The target is a GRAM domain-containing protein from unclassified Candidatus Peregrinibacteria: MATKFELQQDENLLREEMVSYIKSKLHVQFGQMYLTTKRLVWSKNPNIFFGLIGMLFQALRGGVVFDIPLNDIASYENAQYGLNKKVLGIKLRDGTDLKFALSSKYEEWEQAFKSAGK

The starting design is a 69-residue minibinder: QAAEAIEEATETIADALTFVVPFLEKRRKRQQNQEQDQDDEEEEDKVVFMLENVLDVVLFALEELLRDQ

Here is the predicted structure of the unmutated complex.
């Protein structure tokens, strides 16, 4: 289940899905997204060139790149990345904009956020 | 500018290939042994997703080149 982070007491996993982080126009990073009753977490997949060394250090360096309390999320929308219309756009209360390419339909994530009280 | 864009696209492609190449070798070995594994469908979904994202990056790179013309 949560391979890269521990659930807190009274925290439940609501949705888990392979999701890419769109870091820049041409730089997409592959990973896993987790929505819980308390937060949205995105963990980056390990790199092949970390094969021998990276396997050990990947556990210590952690794959988690984003760990966002739900209260920090100001809004979410179905965004776009080129021709890809299955993109979750997250705006944080501090003005930060994040985009993630989804494996599933945006509407499934929309329902998941609603079930988490967003 | 063009060099950074190429490096970023290459890194994305390299990351996807890190998963895809072992998957294809594993699938070829299983086909030779005539084994079936429910995990094959999940791994195929991951490969498809990664290749779709690579295509998105390639299309953006081509668009960038055409815009600079």
């Amino acid at each position: 289940m949560a391979t890269k982070f521990e659930l807190q007491q009274d925290e439940n996993l609501l949705r888990e899905e392979m999701v890419s982080y769109i870091k820049s126009k041409l730089h997409v990073q592959f990973g896993q997204m987790y929505l819980t009753t308390k937060r949205l977490v995105w963990s980056k997949n390990p790199n092949i060139f970390f094969g021998l060394i990276g396997m050990l250090f990947q556990a210590l360096r952690g794959g988690v790149v984003f760990d966002i309390p739900l209260n920090d999320i100001a809004s979410y929308e179905n965004a776009q990345y080129g021709l890809n219309k299955k993109v979750l756009g997250i705006k944080l209360r501090d003005g930060t904009d994040l985009k993630f390419a989804l494996s599933s339909k945006y509407e499934e994530w929309e329902q998941a956020f609603k079930s988490a009280g967003k | 500018q063009a060099a950074e864009a190429i490096e970023e696209a290459t890194e994305t492609i390299a990351d996807a290939l890190t998963f895809v190449v072992p998957f294809l070798e594993k699938r070829r070995k299983r086909q030779q042994n005539q084994e079936q594994d429910q995990d094959d469908e999940e791994e195929e979904d991951k490969v498809v997703f990664m290749l779709e994202n690579v295509l998105d990056v390639v299309l953006f790179a081509l668009e960038e080149l055409l815009r600079d013309q």

The site is a stretch of target strands carrying Met18, Val28, Phe30 and Ala101, bordered by loops carrying Lys25, Leu26 and Tyr81. The binder lays two helices across it, with Glu8, Thr12 and Asp15 reaching from helix 1 and Phe49, Asn53, Val57 and Phe60 from helix 2.

All structures and binding effects here are computed predictions, not laboratory measurements. Each mutant is made from, and compared with, the best design so far, which we call the template.

## Mutant 1

Swapping in Glu8Asp/Ala9Trp/Asp15Leu is predicted to weaken binding. In the template, Glu8 hydrogen-bonds to target Ser24 and Asp15 to target Asn47, while Ala9 grazes target Leu26. The mutant has no reliable pose, so we can only infer the cause: aspartate may be too short for the first bond, and leucine cannot make the second.

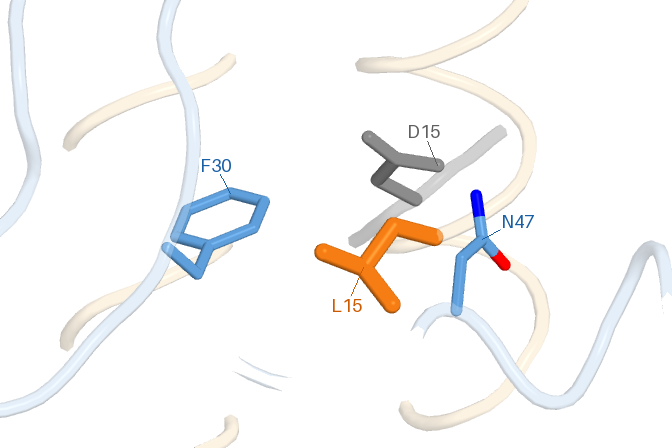
Asp15Leu beside target Phe30 and Asn47, with the old side chain gray, the new one orange and target residues blue. Throughout, dashed lines are the polar contacts of just the one model drawn; the text counts only contacts that most of the models share.

## Mutant 2

When you put Asp15Gly/Phe49Lys/Phe60Tyr into the binder, predicted affinity falls. The template's Phe49 rests against target Met18, Val19, Ser20, Ala101, Leu102 and Ser103. The mutant's placement is uncertain, but a charged lysine probably suits this largely nonpolar patch poorly. Glycine also removes the side chain that bonds to target Asn47 and may loosen helix 1.

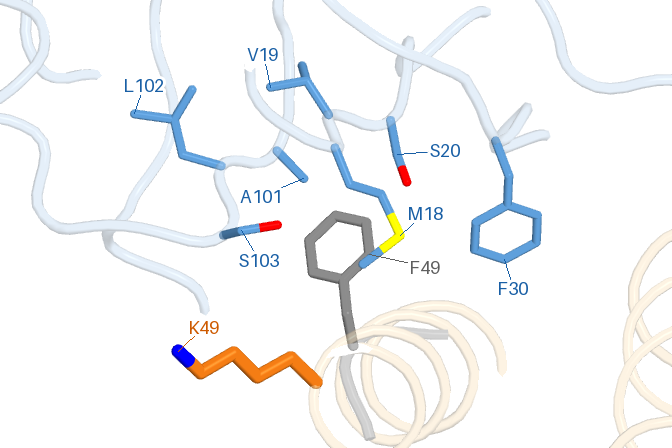
Phe49Lys, laid onto the template's pose, near target Met18, Val19, Ser20 and Ala101.

## Mutant 3

Were the binder to take on Glu11Phe/Asn53Trp/Asp56His/Val57Leu, the expected result would be weaker binding. The template's Asn53 and Val57 both meet target Val28, and its Asp56 hydrogen-bonds to target Asn84. Enlarging all three could crowd helix 2 off the strands, though no dependable pose confirms this.

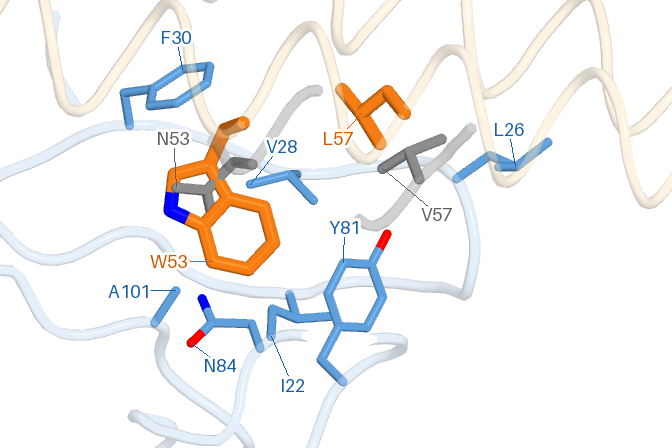
Asn53Trp/Val57Leu among target Leu26, Val28, Phe30 and Tyr81.

## Mutant 4

Glu8Leu/Asp45His/Val57Ser appears, in the prediction, to impair binding. The new contacts cannot be assigned with confidence. Leucine cannot keep binder Glu8's hydrogen bond to target Ser24, and serine offers less nonpolar surface than Val57 to target Leu26 and Val28. Either seems costlier than replacing binder Asp45, which only brushes target Met18.

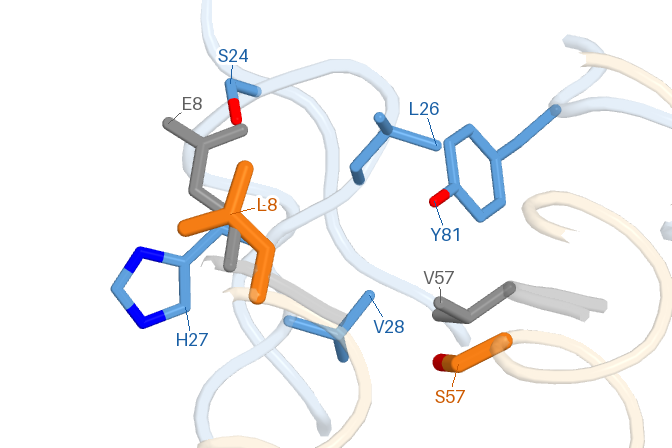
Glu8Leu/Val57Ser beside target Ser24, Leu26 and Val28.

## Mutant 5

Swapping in Ala9Pro/Thr12Ile/Asp56Gln is predicted to give a stronger binder. Binder Gln56 trades aspartate's bond to target Asn84 for one to the backbone of Leu83, and lies against Gly82 as well as Tyr81. Its extra reach may suit that loop.

Binder Ile12 loses threonine's hydrogen bonds but still contacts target Val28 and Phe30, and Pro9, like alanine, skims target Leu26. Elsewhere, binder Glu11 gains a bond to target His27. No edit can be credited alone, and all three enter the template.

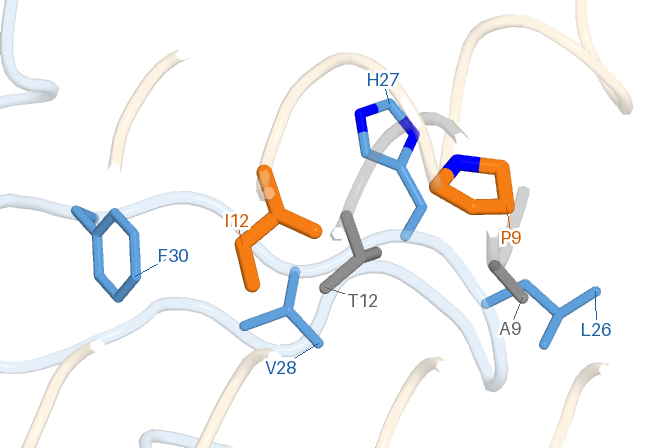
Ala9Pro/Thr12Ile beside target Leu26, His27, Val28 and Phe30.

## Mutant 6

When you put Glu8Gly/Asp15Val/Ala16Phe into the binder, predicted affinity roughly holds. Binder Gly8 gives up most of glutamate's contact with target His27. Val15 stays against target Phe30 and Asn47 without the hydrogen bond, and Phe16 engages target Phe30 less than alanine does. Closer packing of binder Pro9 with target Leu26 may compensate. The template is unchanged.

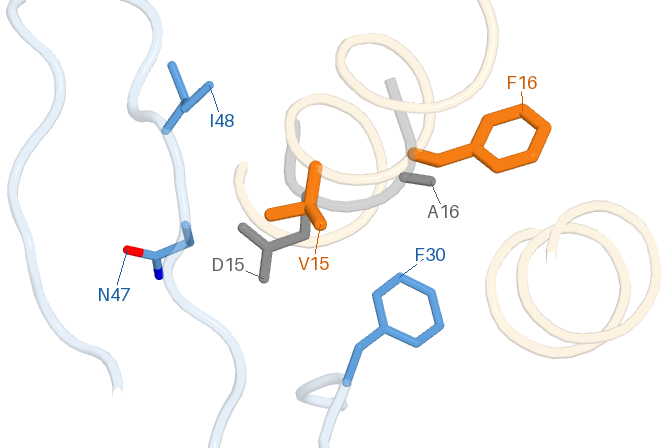
Asp15Val/Ala16Phe beside target Phe30, Asn47 and Ile48.

## Mutant 7

Were the binder to take on Ile12Arg/Phe49Lys/Glu63Leu, the predicted result would be a large loss of binding. No trustworthy pose emerges. Binder Ile12 and Phe49 both cover nonpolar strand residues, including target Phe30, where burying positive charges is probably costly. Leucine also cannot maintain binder Glu63's salt bridge to target Lys25.

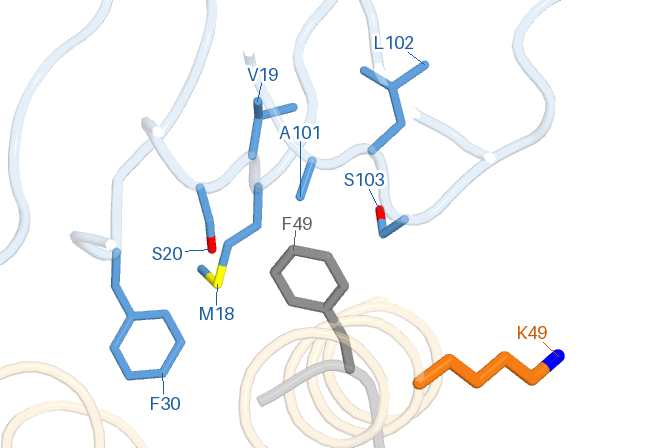
Phe49Lys among target Met18, Ser20, Phe30 and Ala101.

## Mutant 8

Ile12Met/Ala14Pro/Val54Thr appears to impair modelled binding severely. The template's Ala14 sits against the target's own Phe49 and Phe50, and its Val54 scarcely reaches target Phe30. Proline lacks the backbone NH that a helix needs, so it may distort this contact region. The template tolerates Pro9, however, and without a settled pose the explanation remains tentative.

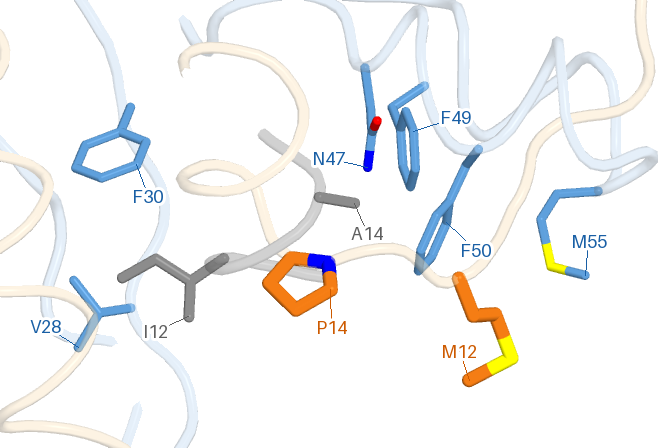
Ile12Met/Ala14Pro, laid onto the template's pose, near target Val28, Phe30, Phe49 and Phe50.

## Mutant 9

Swapping in Glu11Met/Ile12Val/Asn53Gln/Val54Phe is expected to leave a much weaker binder. In the template, Glu11 makes polar contacts with target His27 and Lys44, and Asn53 hydrogen-bonds to target Ser20. The mutant cannot be placed reliably. Shrinking binder position 12 while enlarging 53 and 54 may spoil the fit of both helices around target Phe30.

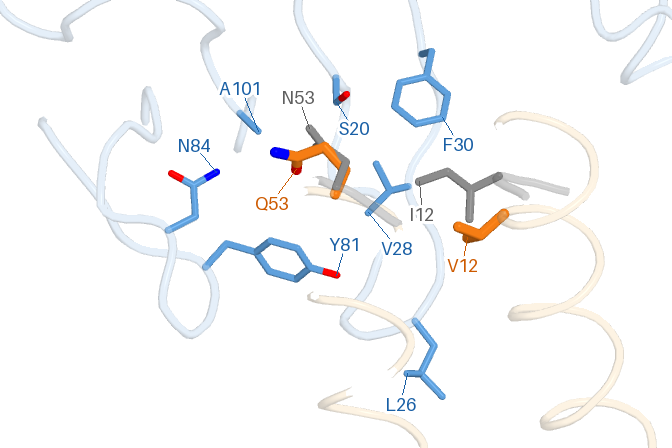
Ile12Val/Asn53Gln beside target Ser20, Val28 and Phe30.

## Mutant 10

When you put Leu17Met/Phe49Leu/Glu63Ala into the binder, predicted affinity falls sharply. Leucine keeps binder position 49 hydrophobic, but may be too small to replace a ring spanning target Met18, Phe30 and Ala101. This is an inference, since the pose is uncertain and Ala63 also removes a salt bridge to target Lys25.

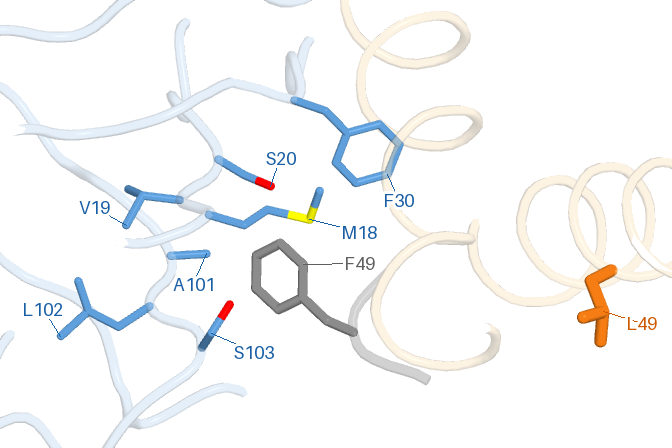
Phe49Leu, laid onto the template's pose, near target Met18, Phe30 and Ala101.

## Mutant 11

Were the binder to take on Glu8Thr/Thr10Ile/Val57Thr, the computed result would be a large loss of binding. The template's Glu8 leans on target His27, while its Thr10 has no lasting partner. Threonine resembles binder Val57 in shape but would bring a hydroxyl against nonpolar target Leu26 and Val28. That mismatch is plausible, although there is no firm pose to inspect.

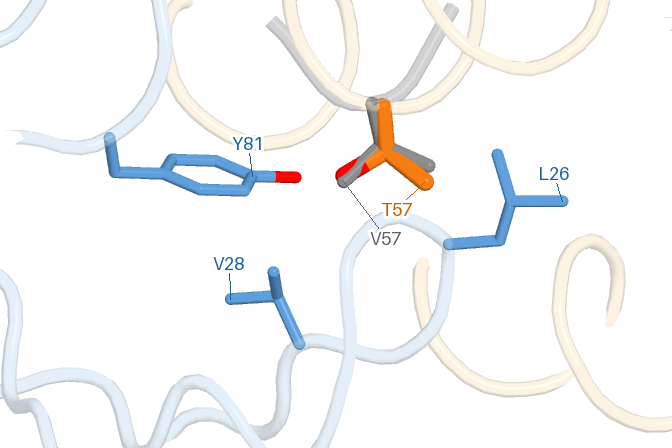
Val57Thr beside target Leu26, Val28 and Tyr81.

## Mutant 12

Asn53Leu/Val58Leu/Leu59Ile/Phe60Asn appears to impair predicted binding. Binder Leu53 contacts target Phe30, Tyr81 and Ala101 but forfeits the bond to Ser20. Binder Asn60 exchanges ring packing for hydrogen bonds to target Tyr81 and the Lys25 backbone, while Leu58 and Ile59 make no steady contact. Binder Phe49 loses target Val19 and Ser20, suggesting that the neighbouring Leu53 disturbs its seating.

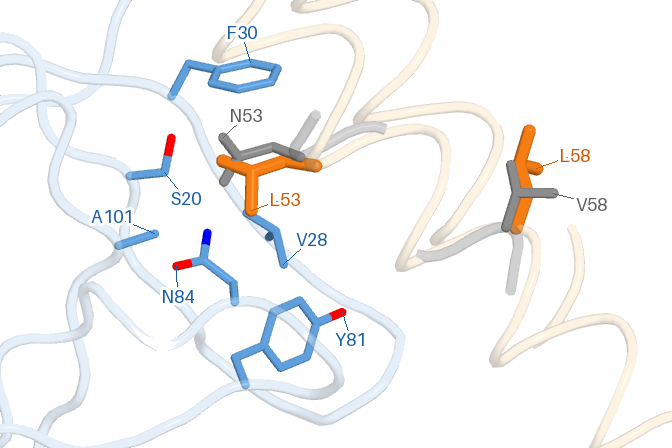
Asn53Leu/Val58Leu with target Ser20, Phe30, Tyr81 and Ala101.

## Mutant 13

Swapping in Glu11Ala/Ile12Thr/Ala61Phe is predicted to strengthen binding. The restored binder Thr12 again hydrogen-bonds to the backbone of target Leu26 and Val28. Binder Phe61 covers target Leu26, which alanine hardly reaches, and binder Glu8 and Pro9 close in on it too, with Glu8 regaining its bond to target Ser24.

These gains seem to outweigh the loss of binder Glu11's polar contacts and of the salt bridges to target Lys25. This mutant becomes the template.

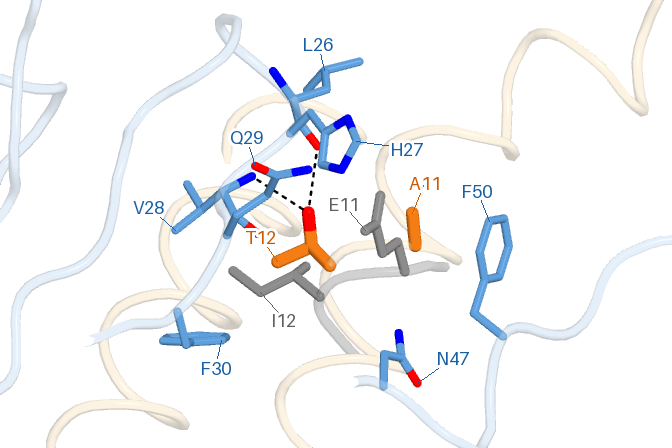
Glu11Ala/Ile12Thr beside target Leu26, His27, Val28 and Phe30.

## Mutant 14

When you put Asp15Ser/Pro22His/Asn53Leu into the binder, computed affinity falls steeply. Binder Ser15 keeps target Phe30 but lets go of Asn47, and binder His22 merely grazes target Ile48. Leu53 again sacrifices the bond to target Ser20, and binder Phe49 again loses contacts, now with target Val19 and Phe30. Both helices probably grip less well.

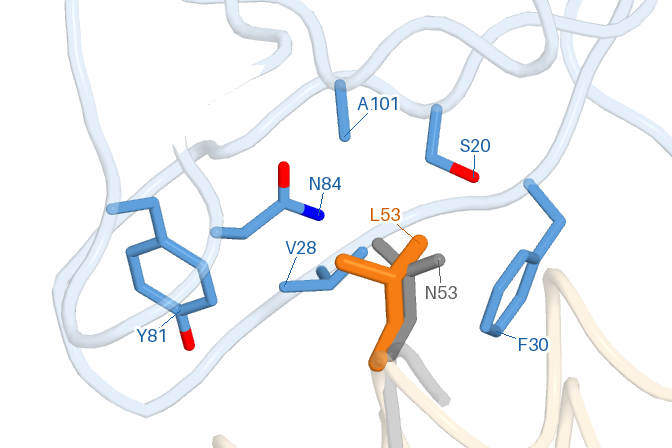
Asn53Leu among target Ser20, Phe30, Tyr81 and Ala101.

## Mutant 15

Were the binder to take on Asp15Ser/Met50Val/Phe60Asn, the predicted result would be weaker binding. Binder Ser15 touches target Asn47 without aspartate's hydrogen bond. Val50 keeps methionine's contact with target Phe30, and Asn60 again bonds to target Lys25 and Tyr81. Binder Asn53 loses its bond to target Ser20, and binder Phe49 leaves target Phe30. The losses along the strands may explain the decline.

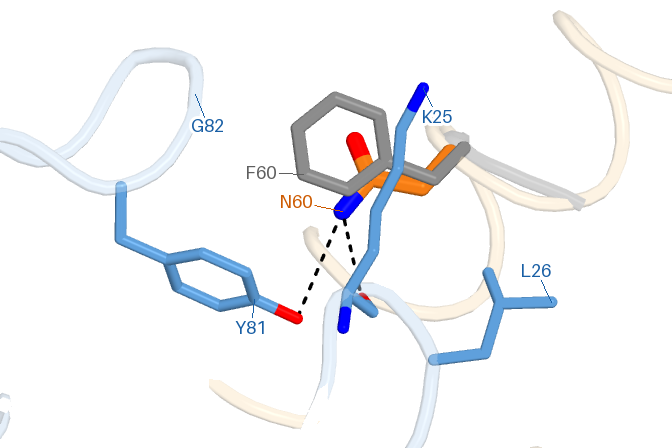
Phe60Asn beside target Lys25, Leu26, Tyr81 and Gly82.

## Mutant 16

Glu7Asp/Ala11Gln/Leu17Val/Val21Leu appears to impair modelled binding greatly. Binder Gln11 adds a hydrogen bond to target His27, and position 7 stays out of contact. The template's Leu17 and Val21 both rest on target Phe49, whereas neither replacement does. Losing that hydrophobic cover, along with binder Asn53's bond to target Ser20, probably outweighs the new bond.

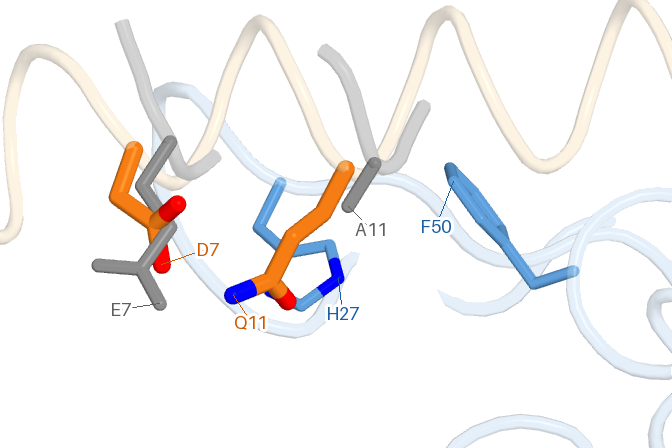
Glu7Asp/Ala11Gln with target His27 and Phe50.

## Mutant 17

Swapping in Ala5Met/Gln38Pro/Phe60Asn is expected to give a stronger binder. Binder Met5 reaches target Leu26, which alanine does not, although binder Phe61 slips off it. Asn60 replaces ring packing with bonds to target Tyr81 and the Lys25 backbone, and binder Glu64 recovers its salt bridge to that lysine. Binder position 38 remains out of contact.

Asn60 makes the same bonds in mutants 12 and 15, both predicted weaker, so they do not guarantee a gain. All three edits join the template.

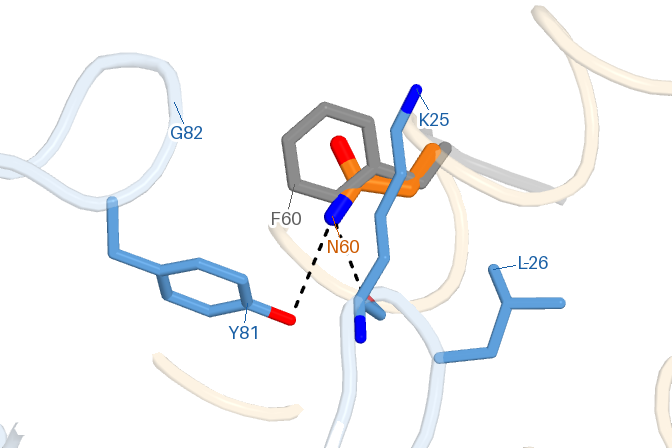
Phe60Asn among target Lys25, Leu26, Tyr81 and Gly82.

## Mutant 18

When you put Pro9Val/Pro22His/Lys29Arg/Met50Val into the binder, predicted affinity rises. Binder Val9 and Val50 retain their predecessors' contacts with target Leu26 and Phe30, respectively. His22 just brushes target Ile48, and binder Arg29 has no stable partner.

These direct contacts explain little. Removing prolines may make helix 1 more regular, and elsewhere binder Phe19 now meets target Met18 while Phe61 returns to target Leu26. All four edits are carried forward.

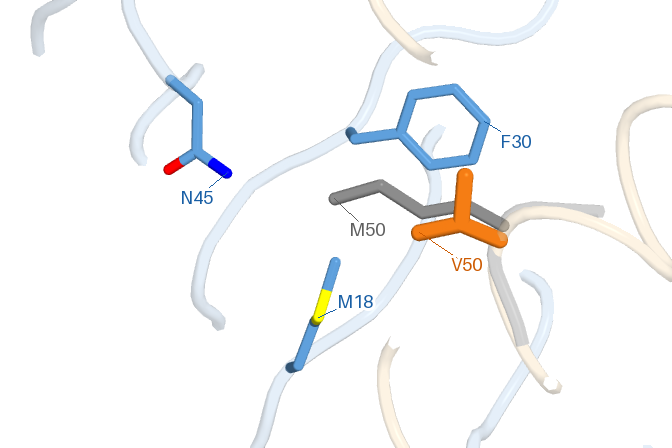
Met50Val beside target Met18, Phe30 and Asn45.

## Mutant 19

Were the binder to take on Val9Leu/Thr12Phe/Asn60Leu/Glu63Asn, the predicted result would be a large loss of binding. Binder Phe12 lies on target Val28 and Phe30, and Leu60 on target Lys25, Tyr81 and Gly82, but neither side chain can make the old hydrogen bonds. Binder Leu9 draws back from target Leu26, Asn63 has no steady contact, and Glu8 loses its bond to target Ser24. Nonpolar packing seems a poor substitute for these bonds taken together.

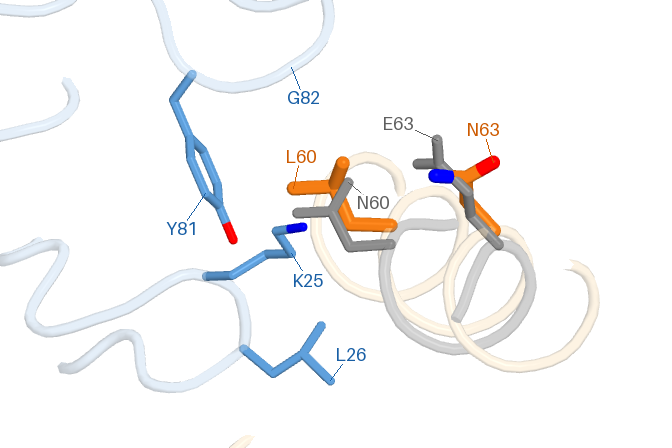
Asn60Leu/Glu63Asn with target Lys25, Tyr81 and Gly82.

## What the target wants

The best design is mutant 18, predicted to bind far better than the start: QAAEMIEEVTATIADALTFVVHFLEKRRRRQQNQEQDPDDEEEEDKVVFVLENVLQVVLNFLEELLRDQ

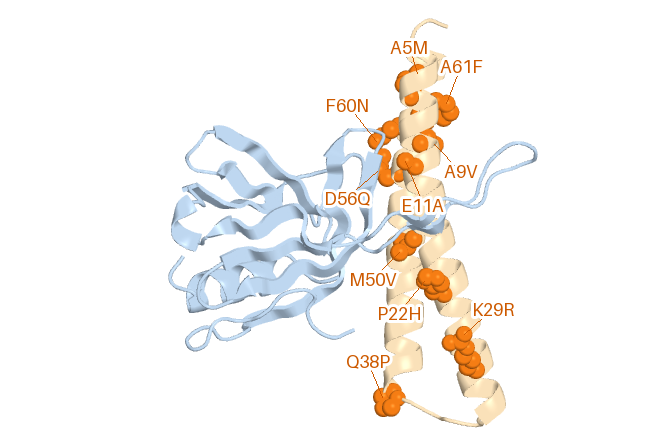
The whole final complex, with the target pale blue, the binder pale orange and side chains that differ from the start as orange spheres.

Its net edits are Ala5Met/Ala9Val/Glu11Ala/Pro22His/Lys29Arg/Gln38Pro/Met50Val/Asp56Gln/Phe60Asn/Ala61Phe. Because edits always come in groups, preferences at single positions are inferences.

Over the target's strands, the predictions favor an aromatic Phe49, a compact polar Asn53 and a nonpolar Val57 in the binder. Every mutant that changes one of these fares worse. Around target Leu26, they favor hydrophobic cover from binder Met5, Val9 and Phe61.

Around that core, they favor side chains that hydrogen-bond to the target backbone: binder Thr12, Gln56 and Asn60, although isoleucine at 12 and phenylalanine at 60 also serve in earlier templates. Binder Glu8, Asp15 and Glu64 add polar contacts with target Ser24, Asn47 and Lys25, respectively, though mutant 6 suggests the first two can be spared.

The changes to avoid, on these predictions, are positive charge at binder positions 12 or 49, a hydroxyl at 57, extra bulk at 53, loss of the cover that positions 14, 17 and 21 can give target Phe49, and trading the hydrogen bonds at both 12 and 60 for nonpolar packing.